The target was a bacterial DUF4440 domain-containing protein.

Target sequence: MSDINDIKKVISTWNNGLGCGDIERMIATCDPKVITVNNRQSATVGSQAIRDKYMPRIEMADITSGYDIEQLEVFGDVAVVVGRFYGEVKNKVTGEIGKSEGRLVLVYRRTEDGSWKMILDMDNNYA

Starting minibinder sequence: SSIREQIIKILKMLQKMIKEIAKKIKKNDDDDDDDDDDDEIEEELEALLRLYDAVFMYLMFFL

The two are predicted to dock like this:
């Protein structure tokens, strides 16, 4: 019960950080060696790759993000999350709004202090 | 990545072009009643905004 709620809070912290443009809040939910898997690209490792991906987005758009958890399984100190993501971006220059959705797979690991950190973030846009 | 950096450069270049045309439109409105020139400049601005948005959406959803 509390593990599931703790993991949900960590996911929400990431999404709230993205929505308010707080990249350091997003990175704080991640392991320093977090693996990020993107559509048709090599996986990247670490916090700098997350900054490289998200800082331009935060600078150029107003972002609204959401998610639905379909499966959340805890295996001792590891948790696997499968679900859907939803994104909406408003172009700061043109005012145009774009929407995207897709699948997500997240893996979390419990740290020595009992907090959960993301070790893998895979998303796959439908189209 | 190199592709992401290239796309960001393109977006910045387009934004600069948009700003320059917007200044031109404002200058013409202040001093001039020439309808034909205003239409062409406004069409150019609209085309640049559409291009910016297309490149922007590629950055946001695929990179």
């Amino acid at each position: 019960m509390s593990d599931i709620n703790d993991i949900k809070k960590v996911i929400s912290t990431w999404n709230n950080g993205l929505g308010c443009g707080d990249i350091e809040r997003m990175i704080a939910t991640c392991d320093p060696k977090v693996i990020t898997v993107n559509n048709r690209q090599s996986a990247t490792v670490g916090s700098q790759a997350i900054r490289d991906k998200y800082m331009p987005r935060i600078e150029m758009a107003d972002i609204t993000s959401g998610y639905d958890i379909e499966q959340l399984e805890v295996f001792g100190d590891v948790a696997v999350v499968v679900g859907r993501f939803y994104g909406e971006v408003k172009n700061k220059v043109t005012g145009e709004i774009g929407k995207s959705e897709g699948r997500l797979v997240l893996v979390y690991r419990r740290t020595e202090d009992g907090s959960w950190k993301m070790i893998l973030d895979m998303d796959n846009n439908y189209a | 990545s190199s592709i992401r950096e290239q796309i960001i450069k393109i977006l910045k270049m387009l934004q600069k072009m948009i700003k320059e045309i917007a200044k031109k439109i404002k200058k013409n409105d202040d001093d001039d009643d020439d309808d034909d020139d205003d239409d062409e400049i406004e069409e150019e601005l609209e085309a640049l905004l559409r291009l910016y948005d297309a490149v922007f959406m590629y950055l946001m959803f695929f990179l």

All structures and binding effects described here are computed estimates that only experiments could confirm.

The first step made the mutations Q6M, D39K and L49Q, and with these in place the binder was predicted to bind worse. Only L49, on the binder's second helix, had made a steady contact, resting against target T94. The variant could not be placed reliably on the target, so the cause was unclear. The starting design remained the current lead.

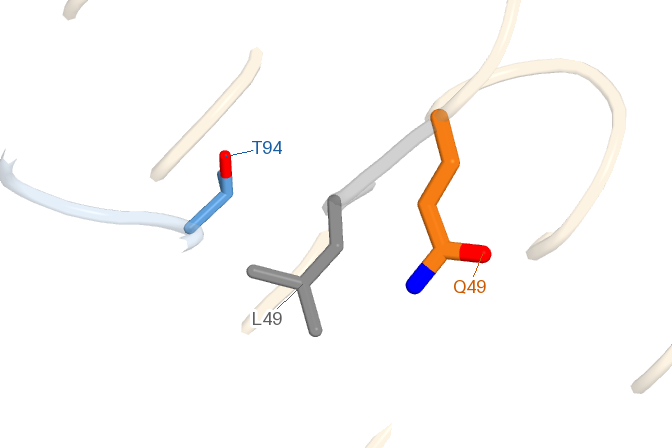
L49Q is shown beside target T94, with the old side chain gray, the new one orange and the target blue. The close-ups each come from a single predicted structure, whose polar contacts are dashed; the discussion ignores those that don't recur across predictions.

When A47G, D53N and F62K were introduced into the current lead, predicted binding declined sharply. Binder D53 had hydrogen-bonded to target N91 and T94, and F62 had made a backbone hydrogen bond to target Q41, while A47 had no steady partner. Glycine may have loosened the helix, or lysine disturbed its end, but no trustworthy pose emerged to check either idea. The set was dropped.

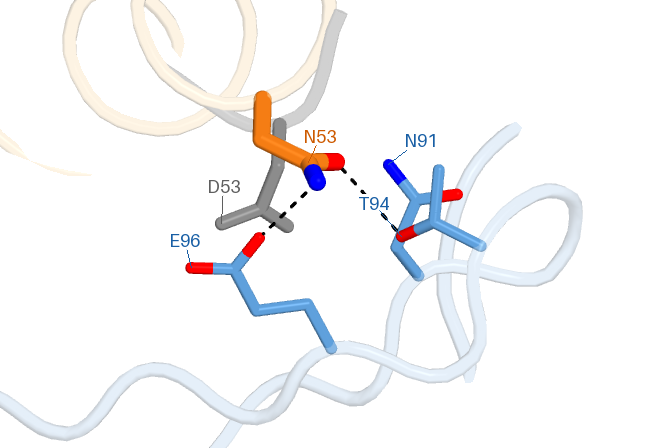
D53N is shown with target N91, T94 and E96.

Computed binding strength for the D31G, D33E and L63V variant seemed far lower than for the current lead, which was kept. All three positions lay in binder loops. The aspartates had no steady contacts, and L63 only grazed target Q41, K53 and R57. The variant's placement was uncertain, and these sparse contacts did not explain the loss.

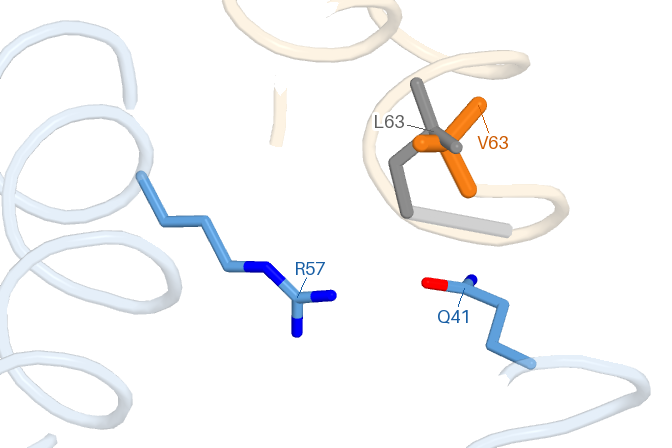
L63V is overlaid on the earlier design's pose, near target Q41 and R57.

With K12R, Y52H and D53N in place, the binder was predicted to bind better. On its first helix, K12 had lacked a steady partner, whereas R12 formed a salt bridge with target E59. On its second, H52 kept the tyrosine's packing against target V93 and T94 and turned a contact with N91 into a hydrogen bond. Binder N53 lost the hydrogen bond to target T94 but kept the one to N91, and being neutral, it removed a negative charge from beside target E96. Binder L59 also gained a contact with target P56. Better charge matching probably helped, though no single mutation could be credited. This variant became the current lead.

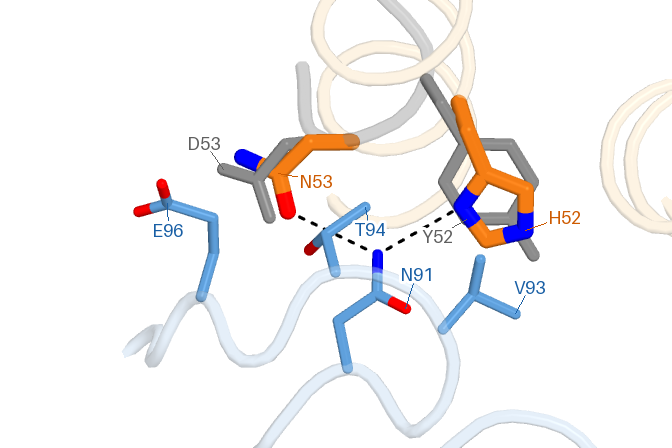
Y52H and D53N are shown with target N91, V93, T94 and E96.

When M57F and L63A were added, modelled binding improved. Binder M57 had lain against target E96 and G98, and the phenylalanine reached V89 and I97 as well, suggesting that a broad, flat ring suited this strand surface. Binder A63 gave up the leucine's backbone hydrogen bond to target Q41 and only brushed Q41 and R57. Elsewhere, binder N53 gained a hydrogen bond to target T94, binder M60 lost its backbone bond to target R57, and binder R4 came near that like-charged arginine. Both mutations were carried forward, their separate contributions unknown.

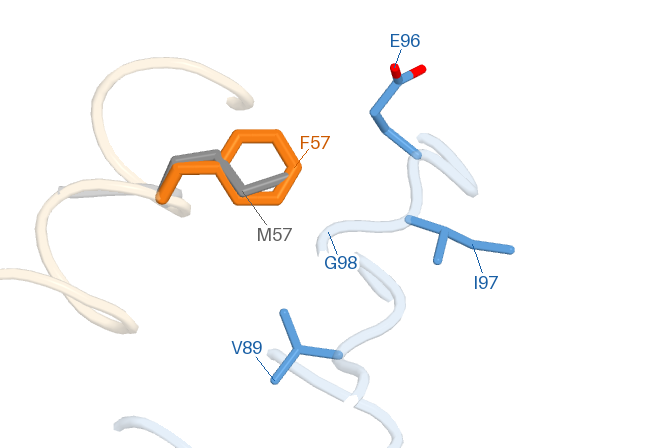
M57F is shown against target V89, E96, I97 and G98.

Predicted binding strength for the I8V and Q15K variant seemed far lower than for the current lead. On the binder's first helix, I8 had packed against target P56, E59 and M60, and Q15 against target V93. No dependable pose was found, but valine is shorter and less suited to helices than isoleucine, and lysine would bring charge toward a nonpolar partner. Neither was kept.

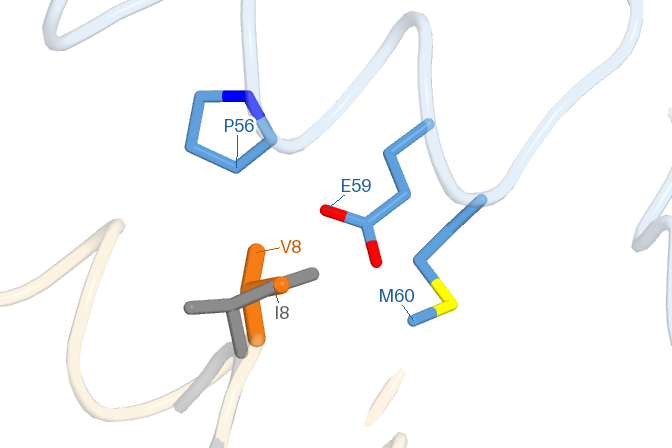
I8V is overlaid on the earlier design's pose, with target P56, E59 and M60.

With I8V, L49Q and F62K in place, the binder was expected to bind far worse, and the current lead stood. The original residues had touched separate parts of the target: the helix around P56, the loop at T94, and Q41. With no reliable structure for the variant, the damage could not be traced to any one site.

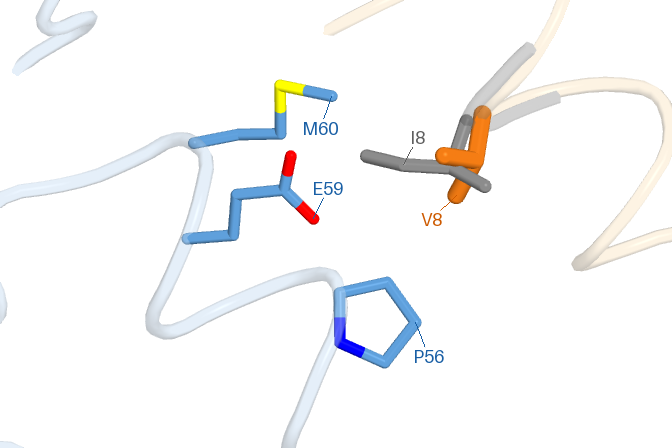
I8V is shown near target P56, E59 and M60.

When only L49Q and F62K were introduced, computed binding declined steeply, so a large loss did not require I8V. Binder Q49 still rested on target T94, but K62 lacked the backbone hydrogen bond to target Q41 and scarcely reached it. Binder I8 and L59 also lost contact with target E59 and P56, respectively. A side chain can influence where its backbone sits, which may be how lysine cost that bond. The pair was rejected.

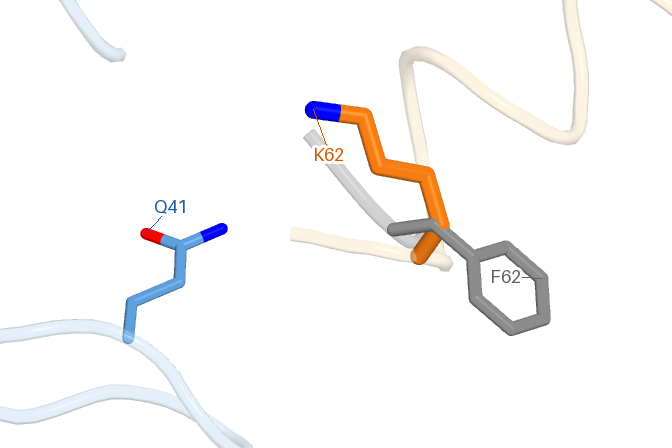
F62K is shown beside target Q41.

Modelled binding strength for the K19Y and D39K variant seemed lower than for the current lead, so it was set aside. Neither binder position, one on each helix, touched the target steadily before or after, and the contacts offered no explanation.

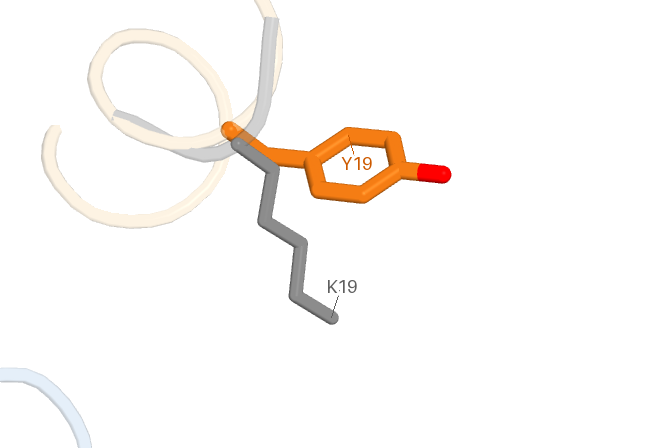
K19Y is shown with no target residue close enough to draw.

With N53R and F61Y in place, the binder was predicted to bind far worse. Binder N53 had hydrogen-bonded to target N91 and T94, while F61 had covered target V89, G98, K99 and S100. Arginine may have been too long for the first site, or tyrosine's hydroxyl awkward to bury in the second, but the variant's pose was too uncertain to tell. Both were discarded.

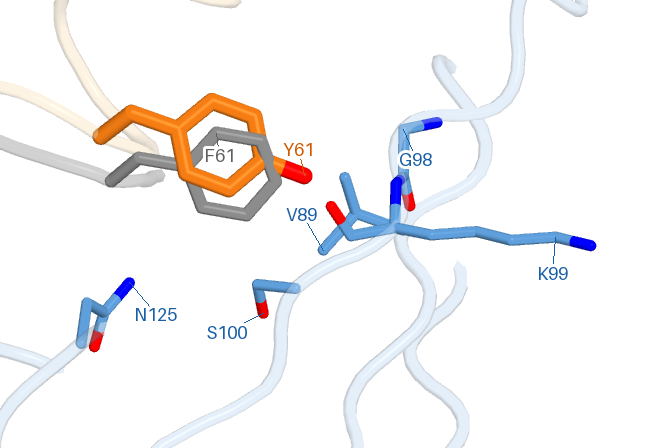
F61Y is shown with target V89, G98, K99, S100 and N125.

When K19Y and F62K were introduced together, predicted binding declined, and the current lead was retained. Binder Y19, like the lysine it replaced, found no steady partner. Position 62 again lost its backbone hydrogen bond, merely skimming target N39 and Q41. Binder F56 gained a contact with target K90, while binder I8 lost target E59. The repeated loss at Q41 cast suspicion on F62K, although it was never tested alone.

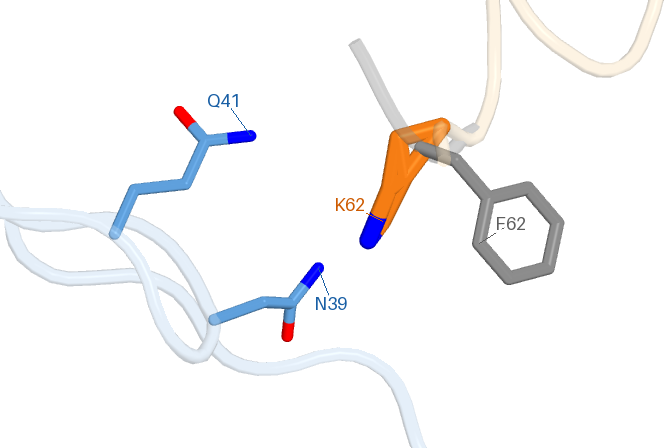
F62K is shown near target N39 and Q41.

Computed binding strength for the H52P and F57A variant seemed far below that of the current lead. Binder H52 had engaged target N91, V93 and T94, and F57 the neighboring strand surface. The variant could not be positioned with confidence and was dropped. Proline cannot donate the backbone hydrogen bond a helix relies on, and alanine removes the entire ring, so either could have been costly.

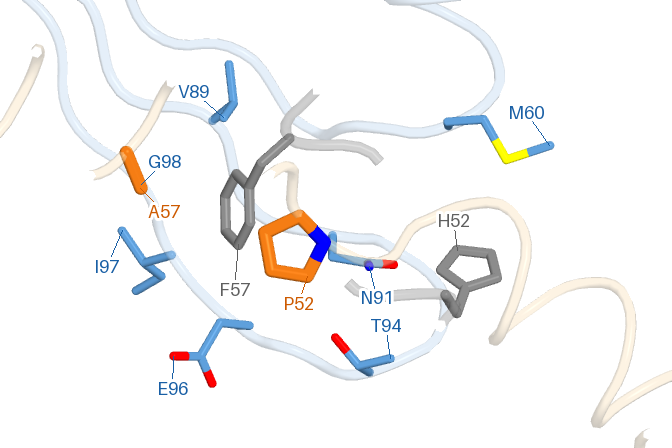
H52P and F57A are overlaid on the earlier design's pose, with target residues including V89, N91, T94 and E96.

With R4Y and M60W in place, the binder was expected to bind far worse. Binder Y4 kept its packing on target K53, added a hydrogen bond to that residue's backbone and removed the like charge near target R57. Binder W60 kept the methionine's contacts with target R57, A61 and V89 and reached I63 too. However, binder I8, L59 and F61 lost their contacts with target E59, P56 and V89, respectively. The bulky rings may have gained locally by displacing their neighbors, and neither was kept.

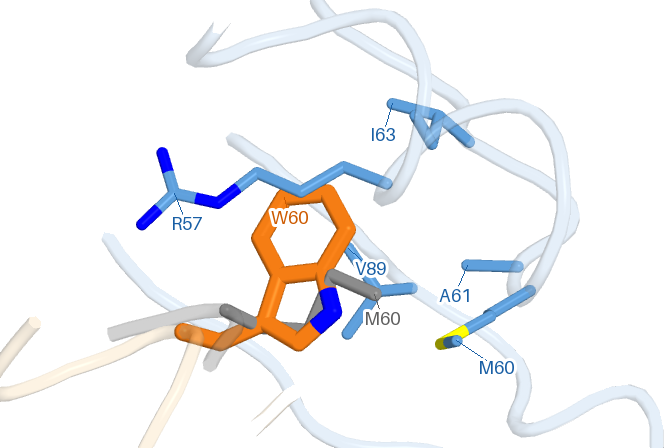
Binder M60W is shown among target R57, M60, A61, I63 and V89.

When E20A, L51K and Y58I were introduced, modelled binding fell sharply, leaving the current lead unchanged. None of these helical binder positions had been in steady contact with the target, and the variant had no reliable pose, so the contacts did not account for the result.

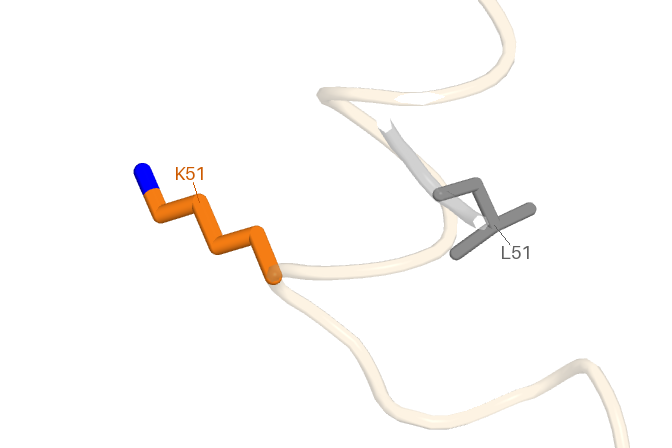
L51K is overlaid on the earlier design's pose, with no target residue close enough to draw.

Predicted binding strength for the N53K and F56L variant seemed much lower than for the current lead. Binder F56 had spanned target M60, A61, V89 and N91, next to the hydrogen bonds made by binder N53. No credible pose emerged, and the pair was abandoned. Leucine may have underfilled the site, and lysine, like arginine earlier, may have been a poor substitute for a short amide, even with acidic target E96 nearby.

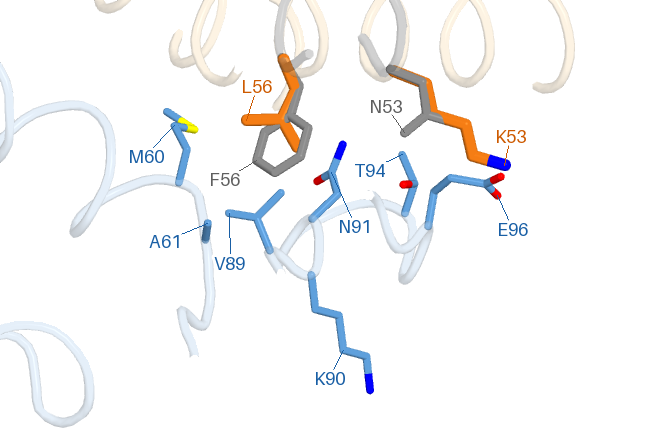
F56L and N53K are overlaid on the earlier design's pose, with target residues including M60, V89, N91 and E96.

With D29G, L49Q and L51K in place, the binder was predicted to bind better, and this variant became the current lead. Binder Q49 lay against target T94 as leucine had, and positions 29 and 51 had no steady contacts before or after, leaving the gain unexplained. L49Q and L51K had both appeared in losing steps, which shows why a combination's result cannot be assigned to each of its members.

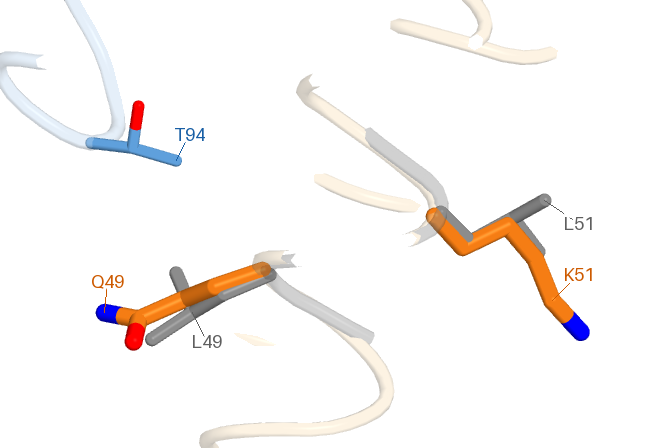
L49Q and L51K are shown with target T94.

When I8V and Q15K were introduced into this new lead, computed binding dropped steeply. As before, they replaced binder residues that touched target P56, E59, M60 and V93, and the variant could not be placed reliably. The pair had now been rejected in two backgrounds.

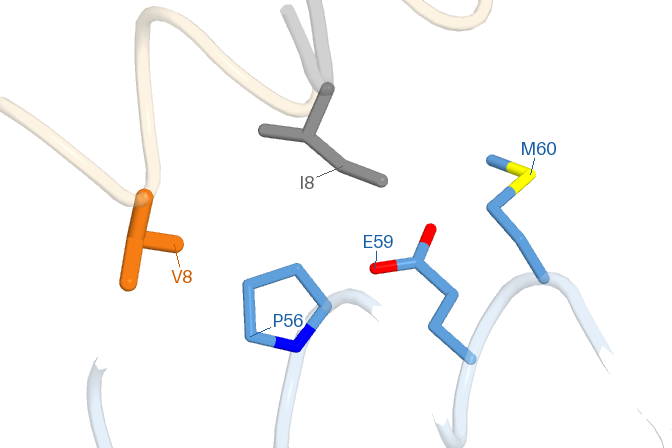
I8V is superimposed on the earlier design's pose, beside target P56, E59 and M60.

Modelled binding strength for the Q15K, D39K and E43K variant seemed far lower than for the current lead, so it was not adopted. Binder K15 lost the glutamine's contact with target V93, while positions 39 and 43 had no steady partners in either form. Binder I8 also lost target E59 and M60, and binder L59 lost target P56. Q15K was the natural suspect, but the large shift toward positive charge could also have mattered.

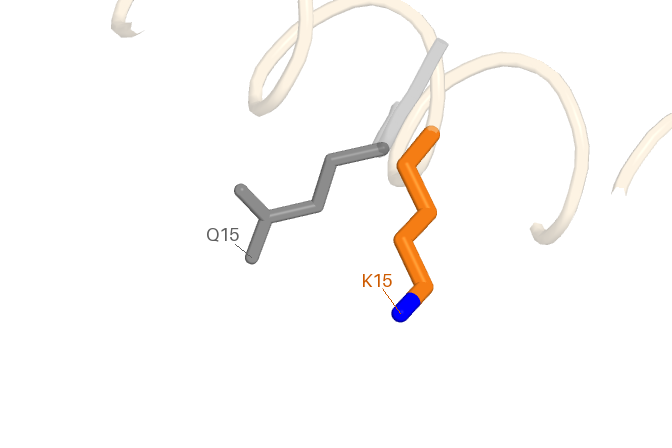
Q15K is shown with the old binder laid onto the new pose and no target residue close enough to draw.

The best design overall carried K12R, D29G, L49Q, L51K, Y52H, D53N, M57F and L63A. It was predicted to bind far better than the starting design, with a confidently modelled interface.

Final sequence: SSIREQIIKILRMLQKMIKEIAKKIKKNGDDDDDDDDDDEIEEELEALQRKHNAVFFYLMFFA

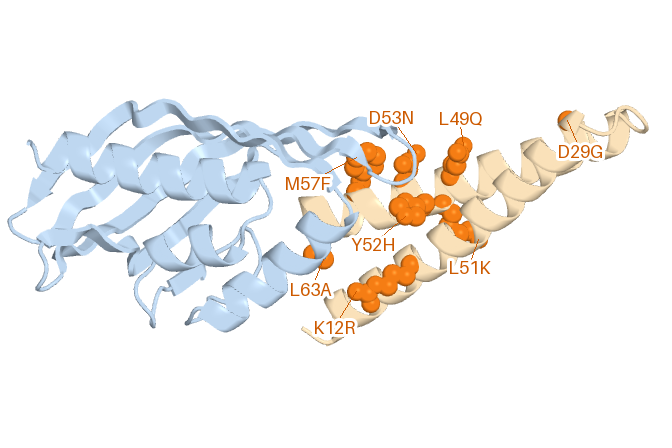
The whole final complex is shown with the target pale blue, the binder pale orange and side chains that differ from the start as orange spheres.

Taken together, the predictions favored a nonpolar face on the binder's second helix, with F56, F57, M60 and F61 gathered around target V89 and L59 against target P56. Beside it, they favored compact hydrogen-bonding side chains, H52 and N53, for the target's N91 and T94 region, with no negative charge facing target E96. Binder position 49 accepted leucine or glutamine, and phenylalanine at 62 preserved the backbone bond to target Q41. On the first helix, the preferred arrangement set nonpolar I8 and L11 against target M60, positive R12 opposite target E59, and uncharged Q15 and I18 against target V93.

The predictions disfavored combinations that put long, positive side chains at binder positions 15, 53 or 62, shrank 8, 56 or 57, enlarged 60 or 61, or placed proline at 52. Because every step changed several residues, each of these preferences remained an inference.